# Tuning a minibinder against an archaeal helix-turn-helix protein

The starting design is an 80-residue helical minibinder, and its target is an archaeal helix-turn-helix type 11 domain-containing protein.

Target sequence: MDNLTTNERAIVFVLMNSDLKLSYEDLAAMLGKRKSTIRGQVNSIKQKSEGLIEEIIGENNKKRVFIPEQTRDLLLKTNKVRNKGKR

Starting design: QLDLSIALGEDVEAVRLILRHLQRRYGPDFEEEEPAYIEAVRVLRDPDSSDAEKARARRILRKFLRKFRRLIRRIAREQQ

A model of the two together, with the target as the first chain:
């Protein structure tokens, strides 16, 4: 259900490592894909992992995407617990 | 389940996919750092690594991620 492809994981990684909300144009440039491809991949991520990526209308009436701060914190906290539990 | 390796920057496959695309313009910037990053992730995921080895690997990973975050910011500014 929540198995992200490599391209989808790359989008998540970029968003996890950005303090900026990114436009679809930004993501397209970073990943070397058409904007329409990025939009489809973001939609796929949203279907696989509810609440992971949000959209907002930013400057110049452009959609920007990001991982909400609470979700980012939860992912980082959960990963620490999983690593600690593995011996 | 969601692969939490992404959150820590430990998803080497995804990171290399991004760098492969950017290699003409930015790949040389990561030429020496990429092998160190890959080794650091290997060390962090090896259950036999010592605490000292893991601490050094975390420093290397953080340094790599700082450089990567600066690149993301630079690219986003270039799109304006």
């Amino acid at each position: 259900m929540d198995n992200l492809t490599t391209n989808e994981r790359a989008i998540v990684f970029v968003l996890m490592n950005s303090d900026l909300k990114l436009s679809y144009e930004d993501l397209a440039a970073m990943l070397g894909k058409r904007k329409s491809t990025i939009r489809g991949q973001v939609n796929s991520i949203k279907q696989k992992s509810e609440g992971l990526i949000e959209e907002i209308i930013g400057e110049n009436n452009k959609k920007r995407v990001f991982i909400p701060e609470q979700t980012r914190d939860l992912l980082l906290k959960t990963n620490k617990v999983r690593n600690k539990g593995k011996r | 389940q969601l692969d939490l390796s992404i959150a820590l920057g430990e998803d080497v496959e995804a990171v290399r996919l991004i760098l492969r695309h950017l290699q003409r313009r930015y790949g040389p910037d990561f030429e020496e750092e990429e092998p160190a990053y890959i080794e650091a992730v290997r060390v962090l995921r090896d259950p036999d690594s010592s605490d000292a080895e893991k601490a050094r690997a975390r420093r290397i990973l953080r340094k790599f991620l700082r450089k990567f975050r600066r690149l993301i910011r630079r690219i986003a500014r270039e799109q304006q």

The binder's first helix lies against the target's Arg9, Phe13, Leu75 and Asn79. Its second runs from the target's Thr6 to Gly32, and its fourth crosses Phe13, Asn17 and Met30. Salt bridges link the binder to target Arg9 and Asp19. All structures and binding effects here, however believable, are computed rather than measured.

## Mutant 1

Q: What does I6Q/L22K do to the starting design?

A: The modelled interaction gets much weaker, and no reliable pose emerges. Binder Ile6 lies against the target's Arg9, Val12 and Phe13, while binder Leu22 grazes Met30. Polar replacements probably suit these largely greasy surroundings poorly, though either could be responsible.

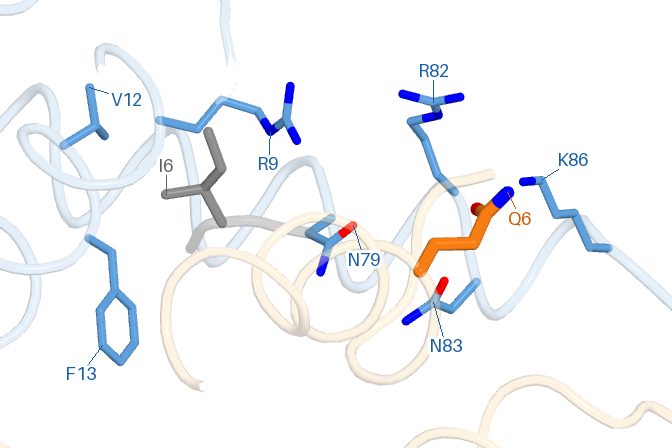
I6Q overlaid on the earlier pose near target Arg9, Val12 and Phe13, with the old side chain gray, the new one orange and target residues blue. The close-ups each come from a single predicted structure, whose polar contacts are dashed; the text follows the consensus of the predictions, so the two can differ.

## Mutant 2

Q: How does S5L/A14V compare with the start?

A: It weakens the modelled interaction. Binder Leu5 reaches the target's Met16 and Asn17, where serine had no lasting contact, and Val14 adds Phe13 to alanine's contacts with Arg9 and Ala10. However, binder Arg69 loses its hydrogen bond to Asn17, and Asp11 no longer nestles against Arg9. The added bulk may disturb the fit.

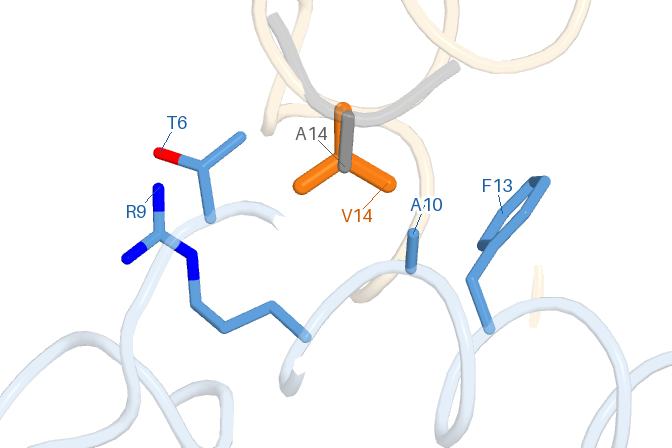
A14V beside target Arg9, Ala10 and Phe13.

## Mutant 3

Q: What happens with L4D/V15Y?

A: The modelled interaction becomes far weaker. Binder Asp4 touches target Leu76 in place of leucine's partners Thr78, Asn79 and Arg82. Tyr15 meets target Phe13, as valine did. A short, charged side chain may replace leucine poorly, or the tyrosine ring may crowd the interface.

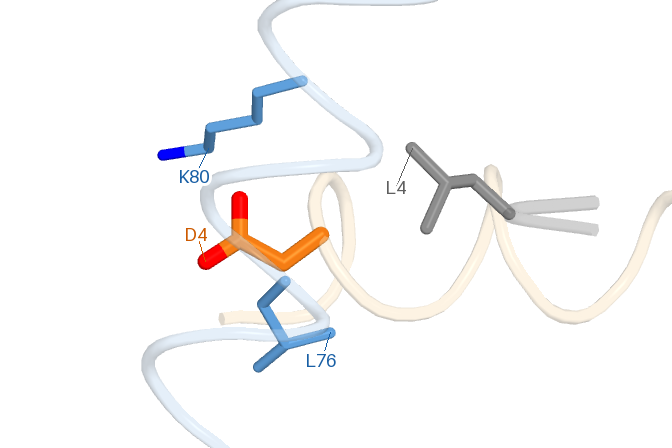
L4D near target Leu76 and Lys80, with the old binder overlaid on the new pose.

## Mutant 4

Q: What is the effect of L8Q/R69K?

A: The modelled interaction gets stronger, and this mutant becomes the running best. Binder Gln8 keeps leucine's contact with target Asn79 and adds a hydrogen bond, a natural pairing of two amides. Lys69 gives up arginine's hydrogen bond and only brushes target Asn17 and Asp19. Binder Leu2 and Leu22 also gain contacts. The new bond is a plausible benefit, but neither mutation is tested alone.

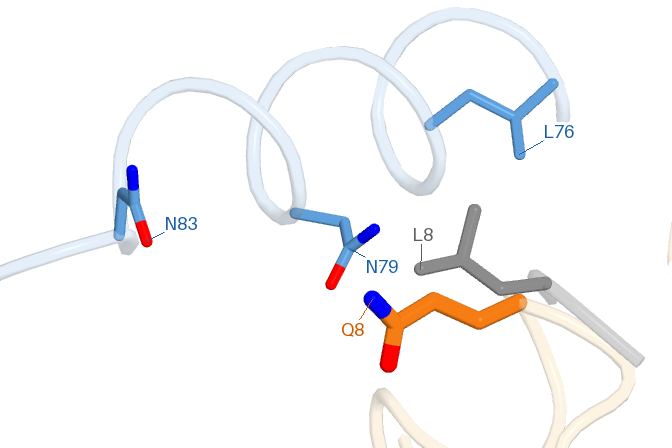
L8Q with target Leu76, Asn79 and Asn83.

## Mutant 5

Q: How does Q1L/L22M fare against the running best?

A: A weaker modelled interaction results. Binder Leu1 leaves glutamine's partner, target Met1, and scarcely reaches Asp2, while Met22 meets target Met30 as leucine did. Elsewhere, binder Glu13 loses its hydrogen bond to Thr6, which may outweigh the contacts gained.

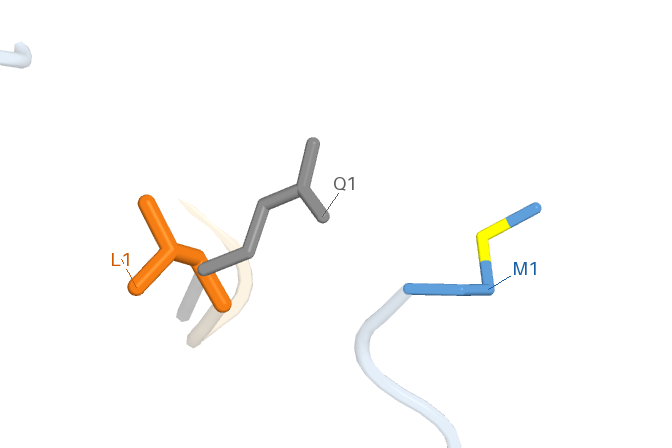
Q1L next to target Met1.

## Mutant 6

Q: What does L2A/H21N do?

A: The modelled interaction is about unchanged, and the running best stays. Binder Ala2 loses leucine's contacts with target Met1, Leu52 and Leu75, and Gln8 loses its bond to Asn79. Asn21 keeps histidine's hydrogen bonds to the target backbone at Ala29 and Gly32 and adds one at Met30. A neutral amide seems able to fill histidine's role, though gains and losses could be cancelling.

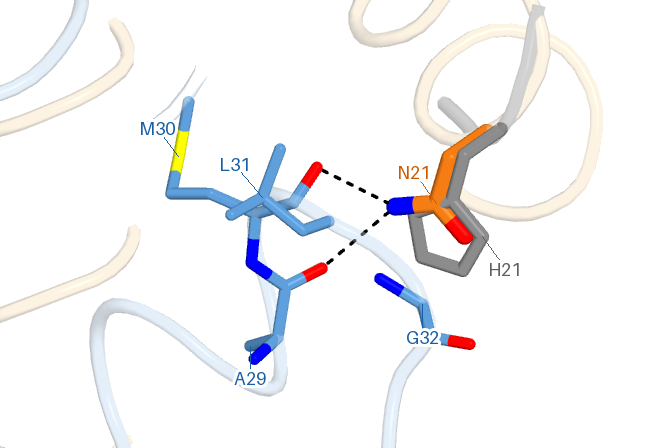
H21N alongside target Ala29, Met30, Leu31 and Gly32.

## Mutant 7

Q: What follows from H21D/K69E?

A: The modelled interaction weakens sharply, leaving no dependable pose. Binder His21 bonds to the backbone where a target helix ends, and exposed carbonyl oxygens there would disfavor aspartate. Glu69 would also bring negative charge near target Asp19. Either mismatch could explain the loss.

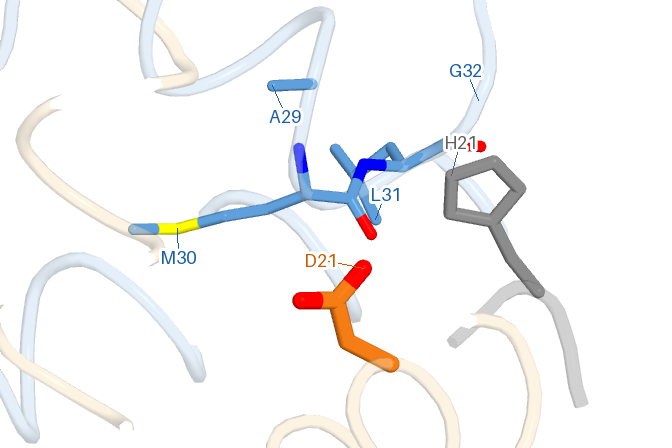
H21D overlaid on the earlier pose, near target Ala29 through Gly32.

## Mutant 8

Q: How does Q1N/I72T turn out?

A: The modelled interaction holds roughly level, so neither mutation is kept. Binder Asn1 loses touch with target Met1. Thr72 retains the target's Leu22 and Met30 but drops isoleucine's contacts with Val14, Asn17 and Ser18, while binder Phe68 regains Asn17. Position 72 apparently tolerates a smaller branched side chain.

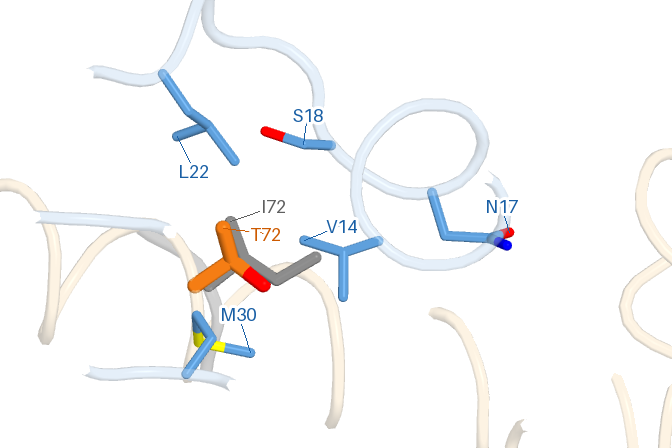
I72T among target Val14, Asn17, Leu22 and Met30.

## Mutant 9

Q: What does L17F/H21E bring?

A: It makes the modelled interaction far weaker, with no trustworthy pose. Binder Leu17 rests on target Thr6, where a rigid ring may not fit. Glu21 would again aim an acid at the target backbone around Ala29 and Gly32. This echoes H21D, although both acids come with a second mutation.

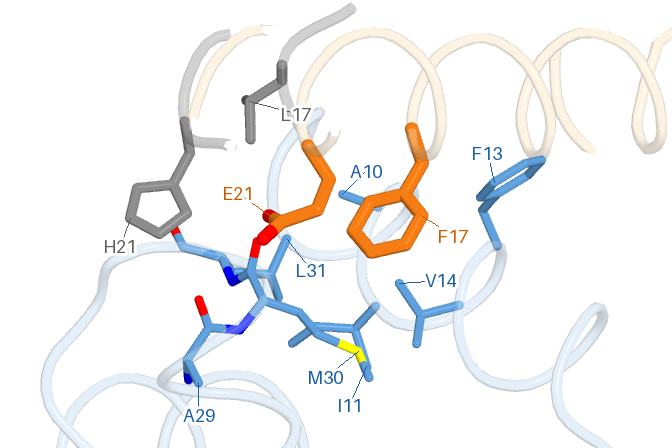
L17F/H21E overlaid on the earlier pose, near target Ala10, Ala29 and Leu31.

## Mutant 10

Q: What happens with I6V/I72V?

A: The modelled interaction strengthens, making this the running best, with L8Q/R69K retained. Binder Val6 touches target Arg9, Val12 and Phe13, the last of which Ile6 no longer reached. Val72 keeps only target Leu22 and Met30, while binder Ile18 picks up Val14, and Phe68 and Lys69 settle against Asn17. Trimming a carbon from each side chain may let neighbors seat more closely, but the two contributions cannot be separated.

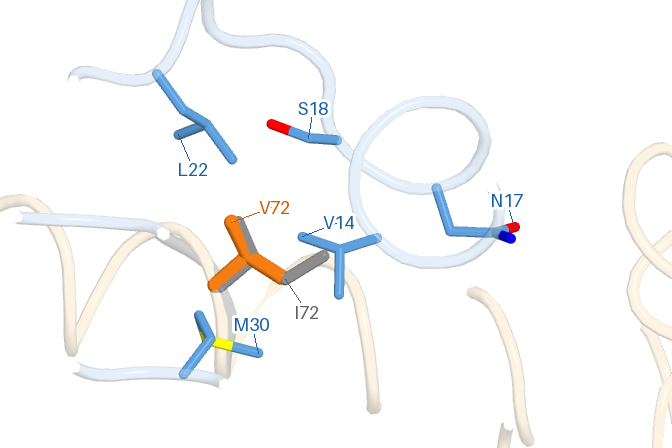
I72V with target Val14, Asn17, Leu22 and Met30.

## Mutant 11

Q: How does H21N/Q79S compare with the running best?

A: Here the modelled interaction gets weaker. Binder Asn21 bonds to the target backbone at Ala29 and Met30 instead of Ala29 and Gly32. Ser79 gains a hydrogen bond to target Asp26 but loses glutamine's packing against Asp26 and Ala29. Since H21N seemed tolerated earlier, the shortened residue 79 is the likelier cause.

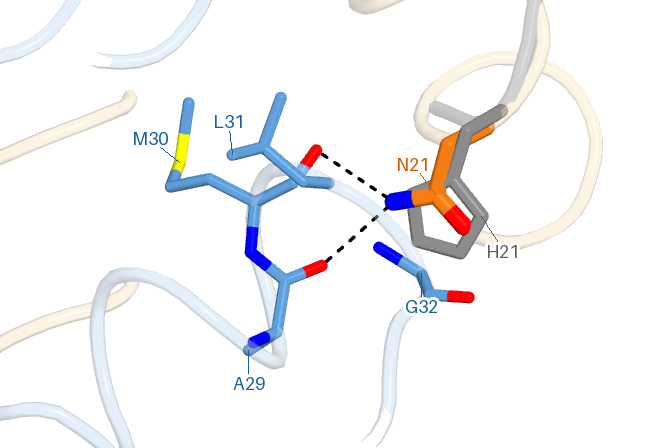
H21N facing target Ala29 through Gly32.

## Mutant 12

Q: What is the result of S5P/V6I?

A: The modelled interaction weakens. Restoring isoleucine at binder position 6 loses target Phe13, and binder Leu2 loses target Leu52. Neither serine nor proline at position 5 holds a contact, but proline could distort the first helix, so isoleucine cannot be singled out.

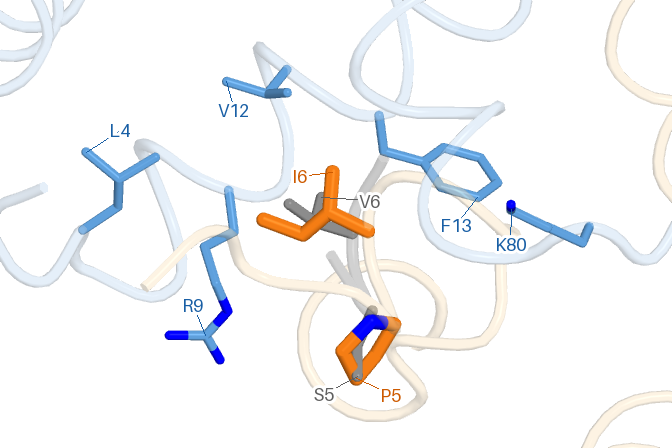
S5P/V6I near target Arg9, Val12 and Phe13.

## Mutant 13

Q: What does L44E/K69T do?

A: The modelled interaction gets much weaker, and the pose becomes uncertain. Threonine may be too short to preserve binder Lys69's contact with target Asn17. Leu44, in the binder's third helix, has no lasting target contact, so any harm from glutamate there is probably indirect, perhaps through the binder's fold.

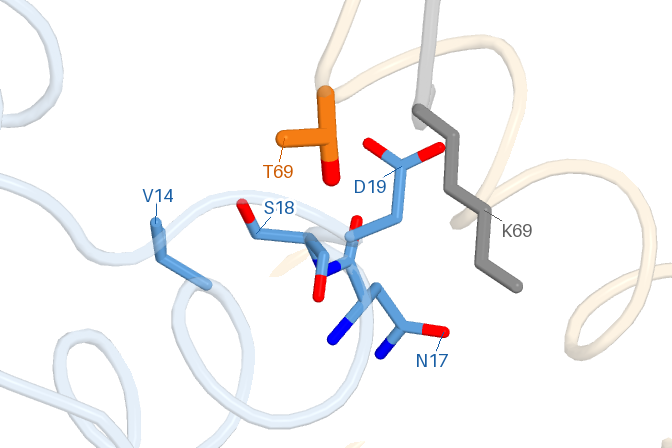
K69T overlaid on the earlier pose, near target Asn17, Ser18 and Asp19.

## Mutant 14

Q: How does L2V/H21N fare?

A: Little changes in the modelled interaction, and the running best stands. Binder Val2 leaves target Leu52 and Leu75 and just skims Met1. Asn21 now bonds to the target backbone at Leu31, replacing histidine's two bonds. As with L2A/H21N, leucine's contacts appear dispensable, and asparagine finds a backbone partner.

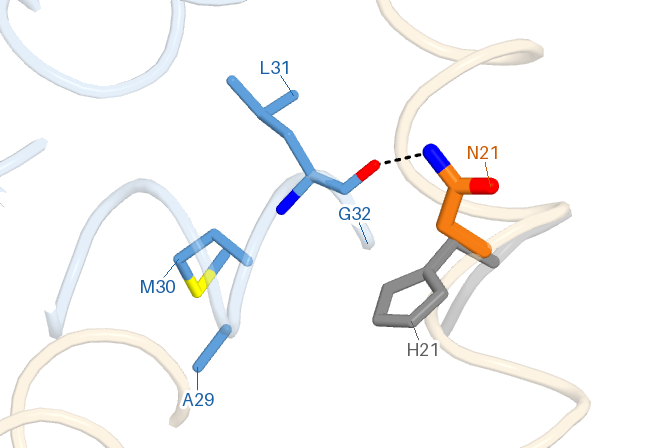
H21N beside target Ala29, Met30, Leu31 and Gly32.

## Mutant 15

Q: What comes of E10D/F68L?

A: A far weaker modelled interaction follows. Binder Phe68 spans the target's Phe13, Val14, Asn17 and Met30, whereas leucine reaches only Phe13. Neither acid at binder position 10 holds a target contact, so losing the broad aromatic ring is the more likely explanation.

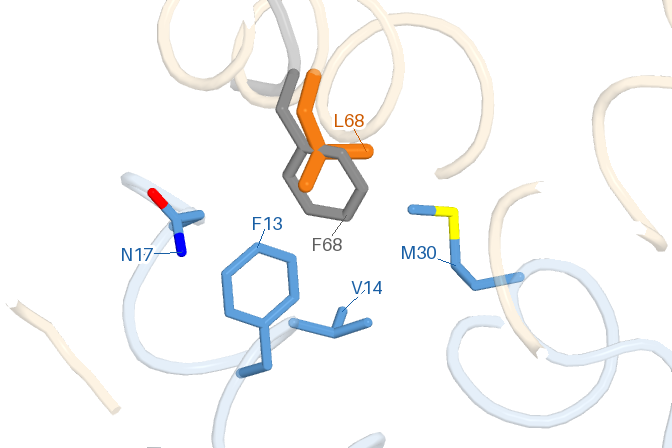
F68L against target Phe13, Val14, Asn17 and Met30.

## Mutant 16

Q: What is the effect of D11E/K69R?

A: The modelled interaction becomes much weaker, and the pose shifts. Binder Glu11 touches target Phe13 and abandons aspartate's salt bridge with Arg9, which binder Glu10 takes up. Arg69 lies against target Asp19 instead of Asn17, and binder Leu2 and Val6 lose contacts. The starting design accommodates Arg69, so the longer acid at position 11 is the main suspect.

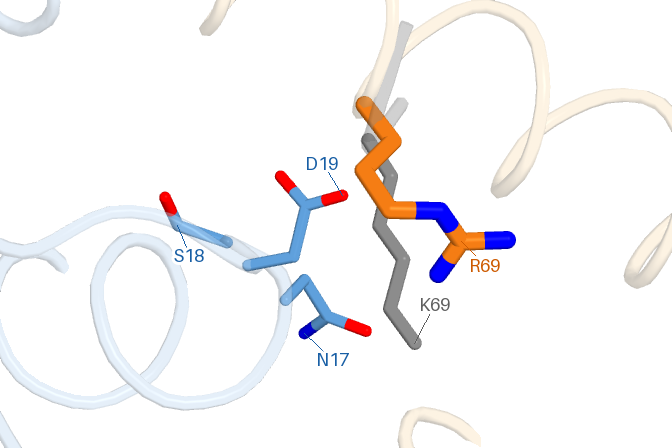
K69R near target Asn17, Ser18 and Asp19.

## The best design and what the target wants

The best design overall is mutant 10, carrying I6V/L8Q/R69K/I72V. Its modelled interaction is far stronger than the starting design's, and its interface is confidently predicted.

Final design: QLDLSVAQGEDVEAVRLILRHLQRRYGPDFEEEEPAYIEAVRVLRDPDSSDAEKARARRILRKFLRKFKRLVRRIAREQQ

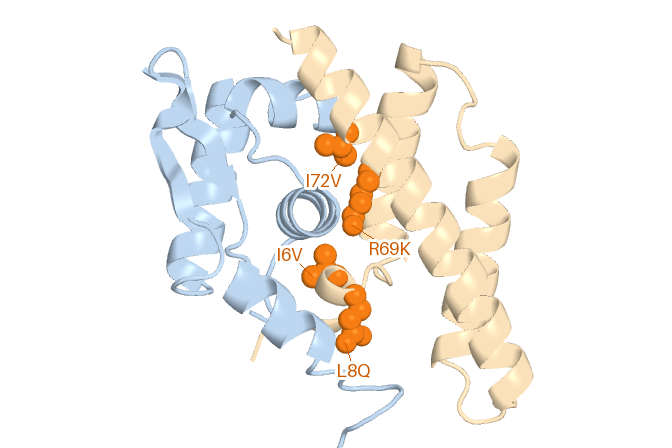
The whole final complex, with the target pale blue, the binder pale orange and side chains that differ from the start as orange spheres.

The predictions favor hydrophobic cover for the target's Phe13, Val14 and Met30. Binder Val15, Ile18, Leu22, Leu65 and Ile75 contribute, with a broad aromatic ring at 68 and compact valines at 6 and 72.

Around that core, they favor matched polar groups. Binder Asp11 and Glu13 pair with target Arg9, and Arg73 with Asp19. Gln8 rests against target Asn79, bonding in the final model to the Thr78 backbone. Position 21 suits a hydrogen-bond donor, histidine or perhaps asparagine, while the long side chains of Lys69 and Gln79 reach target Asn17 and Asp26, respectively.

Because mutations come in pairs, the cautions are tentative. The predictions disfavor acids at binder positions 4, 21, 44 and 69, polar replacements at 6 and 22, extra bulk at 14, 15 and 17, a longer acid at 11, proline at 5, and smaller side chains at 68 and 79.